Substitutions in a nanobody directed at a Holdemania PTS transporter subunit

The starting design is a 116-residue nanobody that sits against a helix and the preceding loop of its target, the PTS N-acetylglucosamine transporter subunit IIBC from Holdemania. All structures and binding effects described here are computed predictions, not measurements.

Target, possibly a single domain: MRKFLIATHGTLASGIQNALRIITGEIDRVMVIDAFAGPENPVNQIQIYFDQLNDQDEVIILTDLPGGSVNQMLIRYVKRPQTHLVSGVNLSLVLALILDPGEMDTCSLIRQAIPEARQQMLYINEKVEQMSAELNAFF

Starting design: EVQLVESGGGLVQAGGSLRLSCAASGSTVKDSSVGWYRQAPGKQRVVVASITIDGYIDYSNSVKGRFTISRDNAKNTVYLQMNSLKPEDTAVYYCWLKAPFRPAYWGQGTQVTVSS

The two are predicted to dock like this:
């Protein structure tokens, strides 16, 4: 089964999970670690997550900052078969990944999802001005 | 509704060439990720080549240097030029297109058979 682990400094991971639940209605495949948000040791939380996986499970790990402490705790798990680590998580990236019904292999899916998610970072004021200028050009 | 129509498959001798075409409607090739997968008999569907939404081109190792993916945005069409074909390239070839926040759409597939 393709599963998702979102691991971030603070409650960003839980916030993304909550938004996913609202948008998609069901997030059974998504687990979160809000590192340093409570008394629990993030290293232990990560270990417990991986200890509970089936050997056939494929995991996409999504972290906040490349090279940050959370990302460093997770790097060693890329040795596990069918385990992928992606940094720079946002809502658009998770949506681009989770909406695939399993028809695309995970490496190819990740390669497509990253530029797709980047393209969603838009300065909307400029887009609105462009649309208004195009409409006014007809009149 | 997105529709993808592949053409150009067929039977070819080893060492020969084929050009596959994938005509898209209902979505724009320019604003999408596009690519080709193939499925050999009894095997899983595997990646052949892709163009990401930002224009990066990638190939599987088994086809690098022999296959070329391209697109014609004016004709809304994706191509796969296949040179130096080998019997192991025998498969059904599927075109796919992925727009933001949508699952990939797939064509019906076109059979490529490479005889020794």
């Amino acid at each position: 089964m393709r599963k998702f682990l979102i691991a971030t400094h603070g409650t960003l991971a839980s916030g993304i999970q909550n938004a996913l639940r609202i948008i998609t209605g069901e997030i059974d495949r998504v687990m979160v670690i809000d590192a340093f948000a409570g008394p629990e040791n993030p290293v232990n939380q990560i270990q417990i997550y991986f200890d509970q996986l089936n050997d056939q499970d494929e995991v996409i790990i999504l972290t906040d900052l490349p090279g940050g402490s959370v990302n460093q705790m997770l790097i060693r798990y890329v040795k596990r078969p069918q385990t992928h680590l992606v940094s720079g998580v946002n809502l658009s990236l998770v949506l681009a990944l989770i909406l695939d019904p399993g028809e695309m292999d995970t490496c190819s899916l990740i390669r497509q999802a990253i530029p797709e998610a980047r393209q969603q970072m838009l300065y909307i004021n400029e887009k609105v001005e462009q649309m208004s200028a195009e409409l006014n050009a007809f009149f | 509704e997105v529709q993808l129509v592949e053409s150009g498959g067929g039977l070819v001798q080893a060492g020969g060439s084929l050009r596959l075409s994938c005509a898209a409607s209902g979505s724009t090739v320019k604003d999408s990720s596009v690519g080709w997968y193939r499925q050999a008999p009894g095997k899983q569907r595997v990646v052949v080549a892709s163009i990401t939404i930002d224009g990066y081109i990638d190939y599987s190792n088994s086809v690098k240097g022999r296959f070329t993916i391209s697109r014609d945005n004016a004709k809304n069409t994706v191509y796969l030029q296949m040179n130096s074909l080998k019997p192991e390239d025998t498969a059904v070839y599927y075109c796919w297109l992925k727009a933001p926040f949508r699952p990939a759409y797939w064509g019906q597939g076109t059979q490529v058979t490479v005889s020794s």

Numbering is sequential along each chain, not by antibody convention. In CDR2, Thr52, Ile53 and Asp54 gather around target Pro115, and Asp58 forms a salt bridge with target Arg111. In CDR3, Lys98 pairs with target Glu116, while Phe101 rests against target Ser92, Leu95 and Gln120. Binder Tyr37, Trp96 and Trp106 hold the target loop from Glu103 to Asp105. Each candidate is made from and compared with the working design, the best so far.

(1) I53Y is predicted to bind much more weakly. Ile53 of CDR2 lies against target Pro115, Glu116 and Gln119, whereas the tyrosine candidate cannot be placed reliably on the target. The aromatic ring may be too bulky for this spot on the helix.

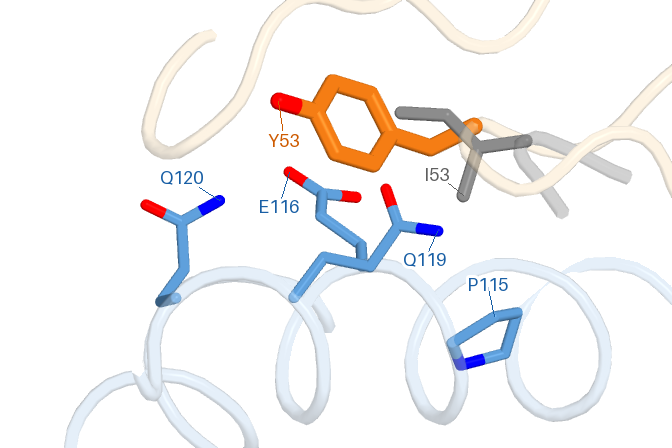
I53Y beside target Pro115, Glu116, Gln119 and Gln120, with the old side chain gray, the new one orange and target residues blue. Throughout, dashed lines are the polar contacts of just the one model drawn; only those that persist from model to model count as bonds in the text.

(2) The calculation strongly disfavors A104G. Binder Ala104, in CDR3, only grazes target Glu103 and Met104, yet with glycine the binding mode becomes uncertain. Such slight contacts do not explain the loss, though added flexibility might unsettle the loop.

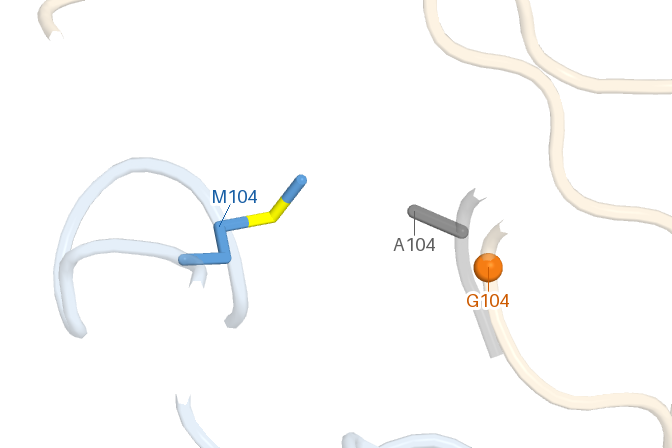
Binder substitution A104G beside target Met104.

(3) T52Y is predicted to bind more tightly and enters the working design. Thr52 of CDR2 reaches only target Pro115, while tyrosine covers target Arg111 and Gln112 as well. Target Gln112 also gains contact with binder Lys98, but loses its packing with binder Ser33 and Trp96 and its hydrogen bond to that serine. The broad ring, suited to lying along extended side chains, apparently outweighs these losses.

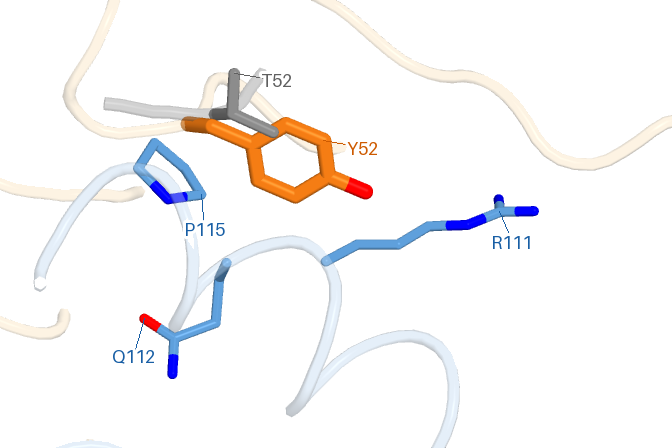
T52Y with target Arg111, Gln112 and Pro115.

(4) F101I/P103I is far inferior by the score. In CDR3, Phe101 supplies both ring packing and a backbone hydrogen bond to target Glu116, and Pro103 brushes target Leu99 and Pro101. The candidate yields no dependable complex. Introducing β-branched residues while removing a proline may reshape the loop, but neither substitution is isolated.

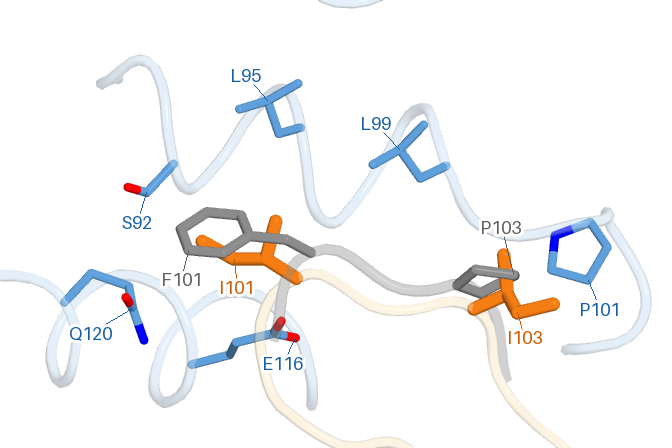
F101I/P103I with target Ser92, Leu95, Leu99, Pro101, Glu116 and Gln120.

(5) S33R/I53P/K98Y/P103L is strongly disfavored by the calculation, and its placement is unresolved. Tyrosine cannot reproduce the salt bridge from binder Lys98 to target Glu116, and arginine may crowd the site where Ser33 of CDR1 skims target Gln112. The proline changes could also distort CDR2 and CDR3.

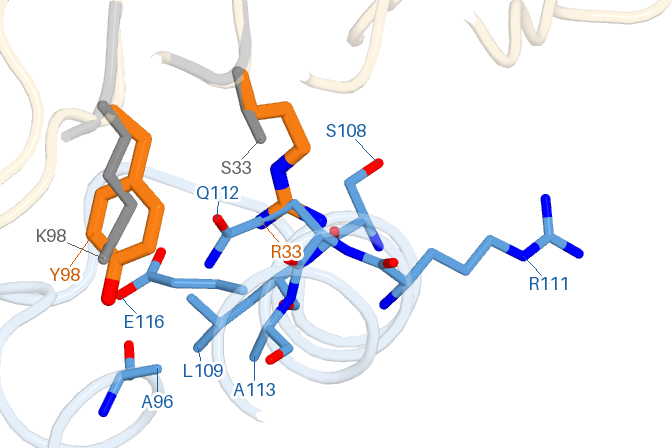
K98Y and S33R, laid onto the earlier design's pose, near target Arg111, Gln112 and Glu116.

(6) Much weaker binding is predicted for F101M/R102K/P103V/A104K. Of these CDR3 residues, only Phe101 makes substantial contact beforehand, and no trustworthy arrangement emerges afterward. The other three may matter through loop shape, although their effects cannot be separated.

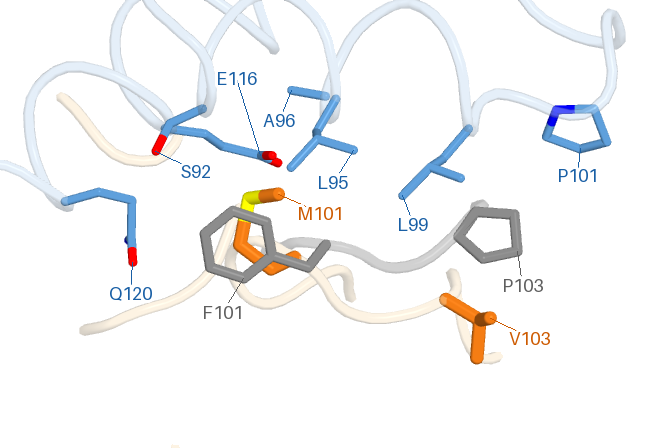
F101M and P103V near target Leu95, Leu99, Pro101 and Gln120.

(7) S50N/I53L/P100V/F101T is superior by the score, and all four substitutions are carried forward. In CDR2, Ser50 has no steady partner, but the longer Asn50 hydrogen-bonds to target Ser108. Leu53 keeps target Pro115 and Glu116 while losing Gln119. In CDR3, Val100 extends its packing from target Glu116 to Gln120. Thr101 gives up target Ser92 and Leu95 but retains Gln120 and the backbone bond to Glu116. Elsewhere, binder Val47, Tyr52 and Tyr56 gain packing against target Asp105, Ser108 and Arg111, respectively. The improvement belongs to the set as a whole.

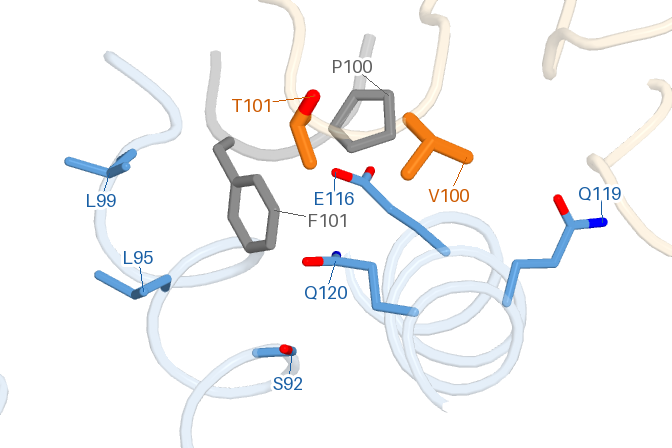
F101T and P100V near target Ser92, Leu95, Glu116 and Gln120.

(8) Y56M is about equal by the score and is not retained. Tyr56 of CDR2 hydrogen-bonds to and lies against target Arg111, which methionine scarcely reaches. Binder Tyr52 also loses contact with target Ser108. These interactions appear dispensable.

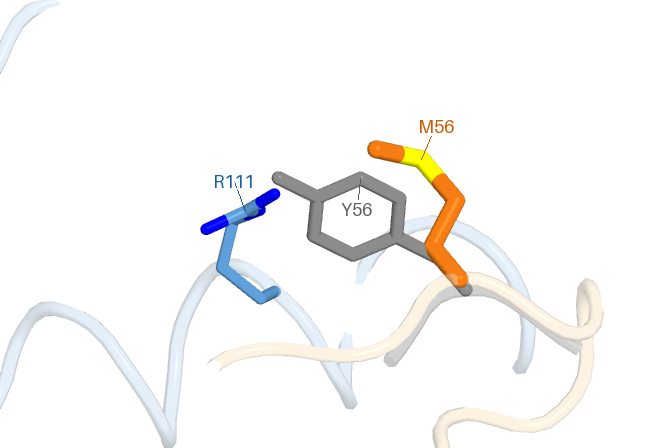
Y56M beside target Arg111.

(9) With K30R, predicted binding is essentially unchanged, and the working design keeps lysine. Neither side chain at this CDR1 position engages the target steadily, and the charge is preserved.

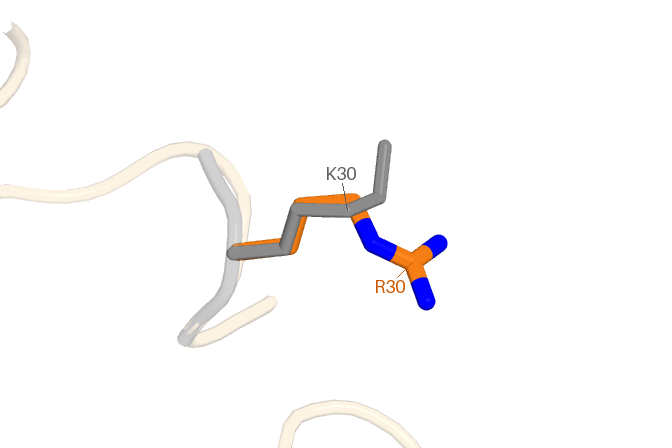
K30R, with no target residue near enough to be drawn.

(10) N50S/T101F, which restores two starting residues, is predicted to bind much more weakly. Serine loses the hydrogen bond to target Ser108, and binder Val100 parts from target Gln120. Phenylalanine regains target Ser92 and Leu95, and binder Tyr37 gains a hydrogen bond to the backbone of target Asp105, but these evidently do not compensate. Asn50, Thr101 or both therefore seem important in this binder.

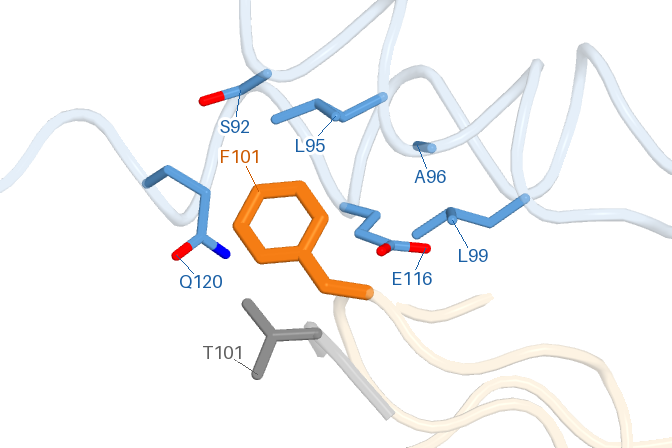
T101F near target Ser92, Leu95, Glu116 and Gln120.

(11) The calculation disfavors L53V/D58S, both in CDR2. The shorter valine keeps target Pro115 but trades Glu116 for Gln119. Binder Asp58 touches target Arg111 only lightly here, and serine has no steady contact. Reduced packing or the loss of a complementary charge could be responsible.

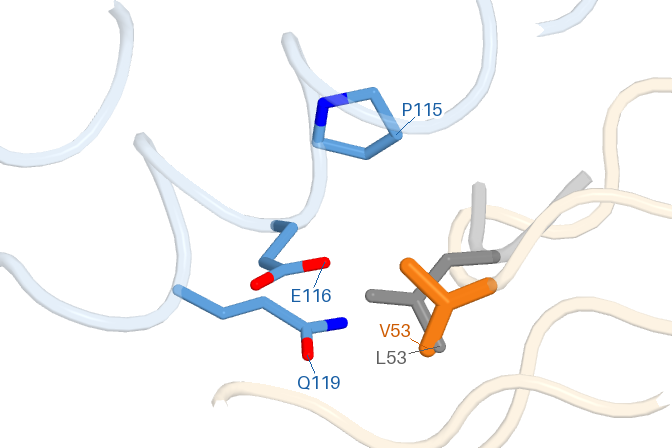
L53V with target Pro115, Glu116 and Gln119.

(12) G55N/Y56G is favored by the calculation and joins the working design. Binder position 55 has no steady contact before or after, Gly56 gives up the tyrosine's hydrogen bond and packing with target Arg111, and Tyr52 loses target Ser108. The contacts do not explain the gain. Asn-Gly pairs often suit tight turns, so CDR2 may adopt its shape more readily.

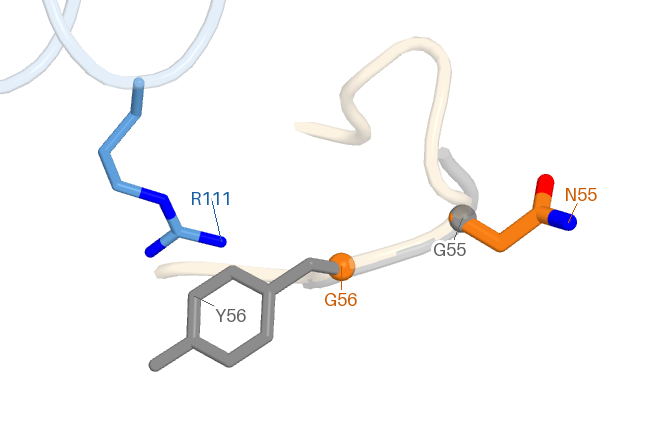
Y56G and G55N beside target Arg111.

(13) By the score, S33N/L53I/K98R/V100L is far inferior. The original residues line the target helix from Gln112 to Gln120, and the candidate has no reliable position there. Arginine preserves the charge that pairs with target Glu116 but changes its geometry, and three enlarged side chains may overfill the interface.

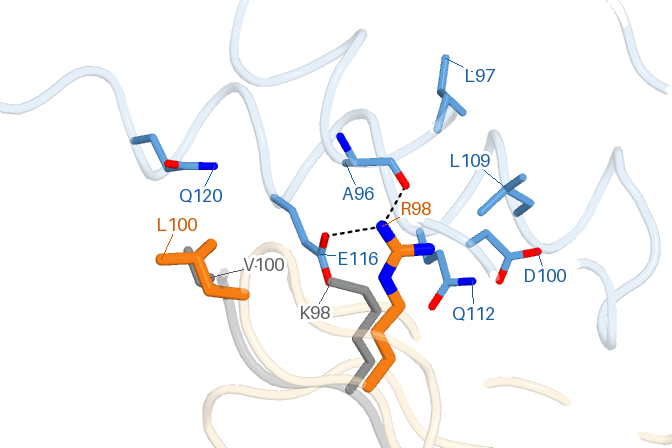
K98R and V100L near target Gln112, Glu116 and Gln120.

(14) L53I/V100L alone is predicted to bind more weakly. Leu53 spans target Pro115, Glu116 and Gln119 in the working design, whereas isoleucine keeps only the last. Leu100 retains the valine's partners, but binder Thr101 loses target Gln120. The milder decline suggests that S33N, K98R or both add to the damage in the preceding candidate.

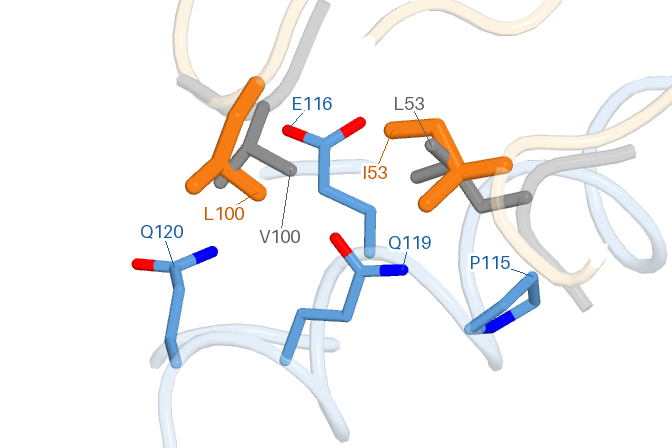
L53I/V100L with target Pro115, Glu116, Gln119 and Gln120.

(15) N50S/L53I/A99G/V100P is heavily disfavored by the calculation. Ile53 keeps the leucine's partners and adds a backbone hydrogen bond to target Gln119, Tyr52 gains target Pro115, and binder positions 99 and 100 keep their contacts. However, Ser50 loses the bond to target Ser108, while binder Val47 and Thr101 lose packing against target Asp105 and Gln120, respectively. Both candidates containing N50S fare very poorly, which implicates the asparagine without isolating it. Glycine may also loosen CDR3.

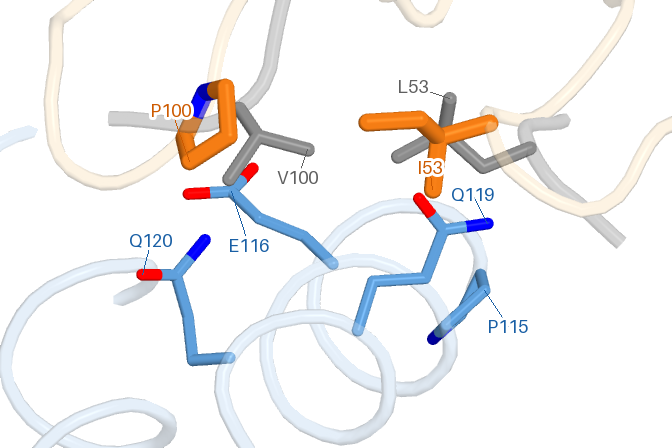
L53I and V100P with target Pro115, Glu116, Gln119 and Gln120.

The best design overall is candidate 12, which carries S50N/T52Y/I53L/G55N/Y56G/P100V/F101T. Its interface is modelled with confidence, and it is predicted to bind much more tightly than the starting design.

Final design: EVQLVESGGGLVQAGGSLRLSCAASGSTVKDSSVGWYRQAPGKQRVVVANIYLDNGIDYSNSVKGRFTISRDNAKNTVYLQMNSLKPEDTAVYYCWLKAVTRPAYWGQGTQVTVSS

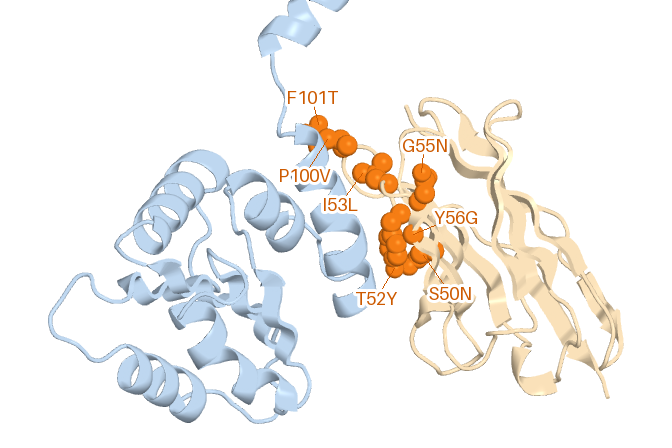
The final complex, with the target pale blue, the binder pale orange and side chains that differ from the start as orange spheres.

Against this target, the predictions favor a binder that follows the helix from Ser108 to Gln120. The clearest single gain is tyrosine at binder position 52, lying over target Arg111 and Gln112. Combined substitutions support an amide at 50 to reach target Ser108, leucine at 53 against target Pro115, compact valine and threonine at 100 and 101 beside target Glu116 and Gln120, and Asn-Gly at 55 and 56. Binder Asp58 and Lys98 complement the charges of target Arg111 and Glu116. Binder Tyr37, Val47, Trp96 and Trp106, never varied, provide aromatic and aliphatic surfaces for the target loop from Glu103 to Asp105.

The predictions disfavor tyrosine at binder position 53 and glycine at 104, as well as combinations that replace binder Asn50, Lys98 or Pro103. Contacts alone are an incomplete guide: a well-connected side chain can be expendable, while one that hardly meets the target can matter greatly.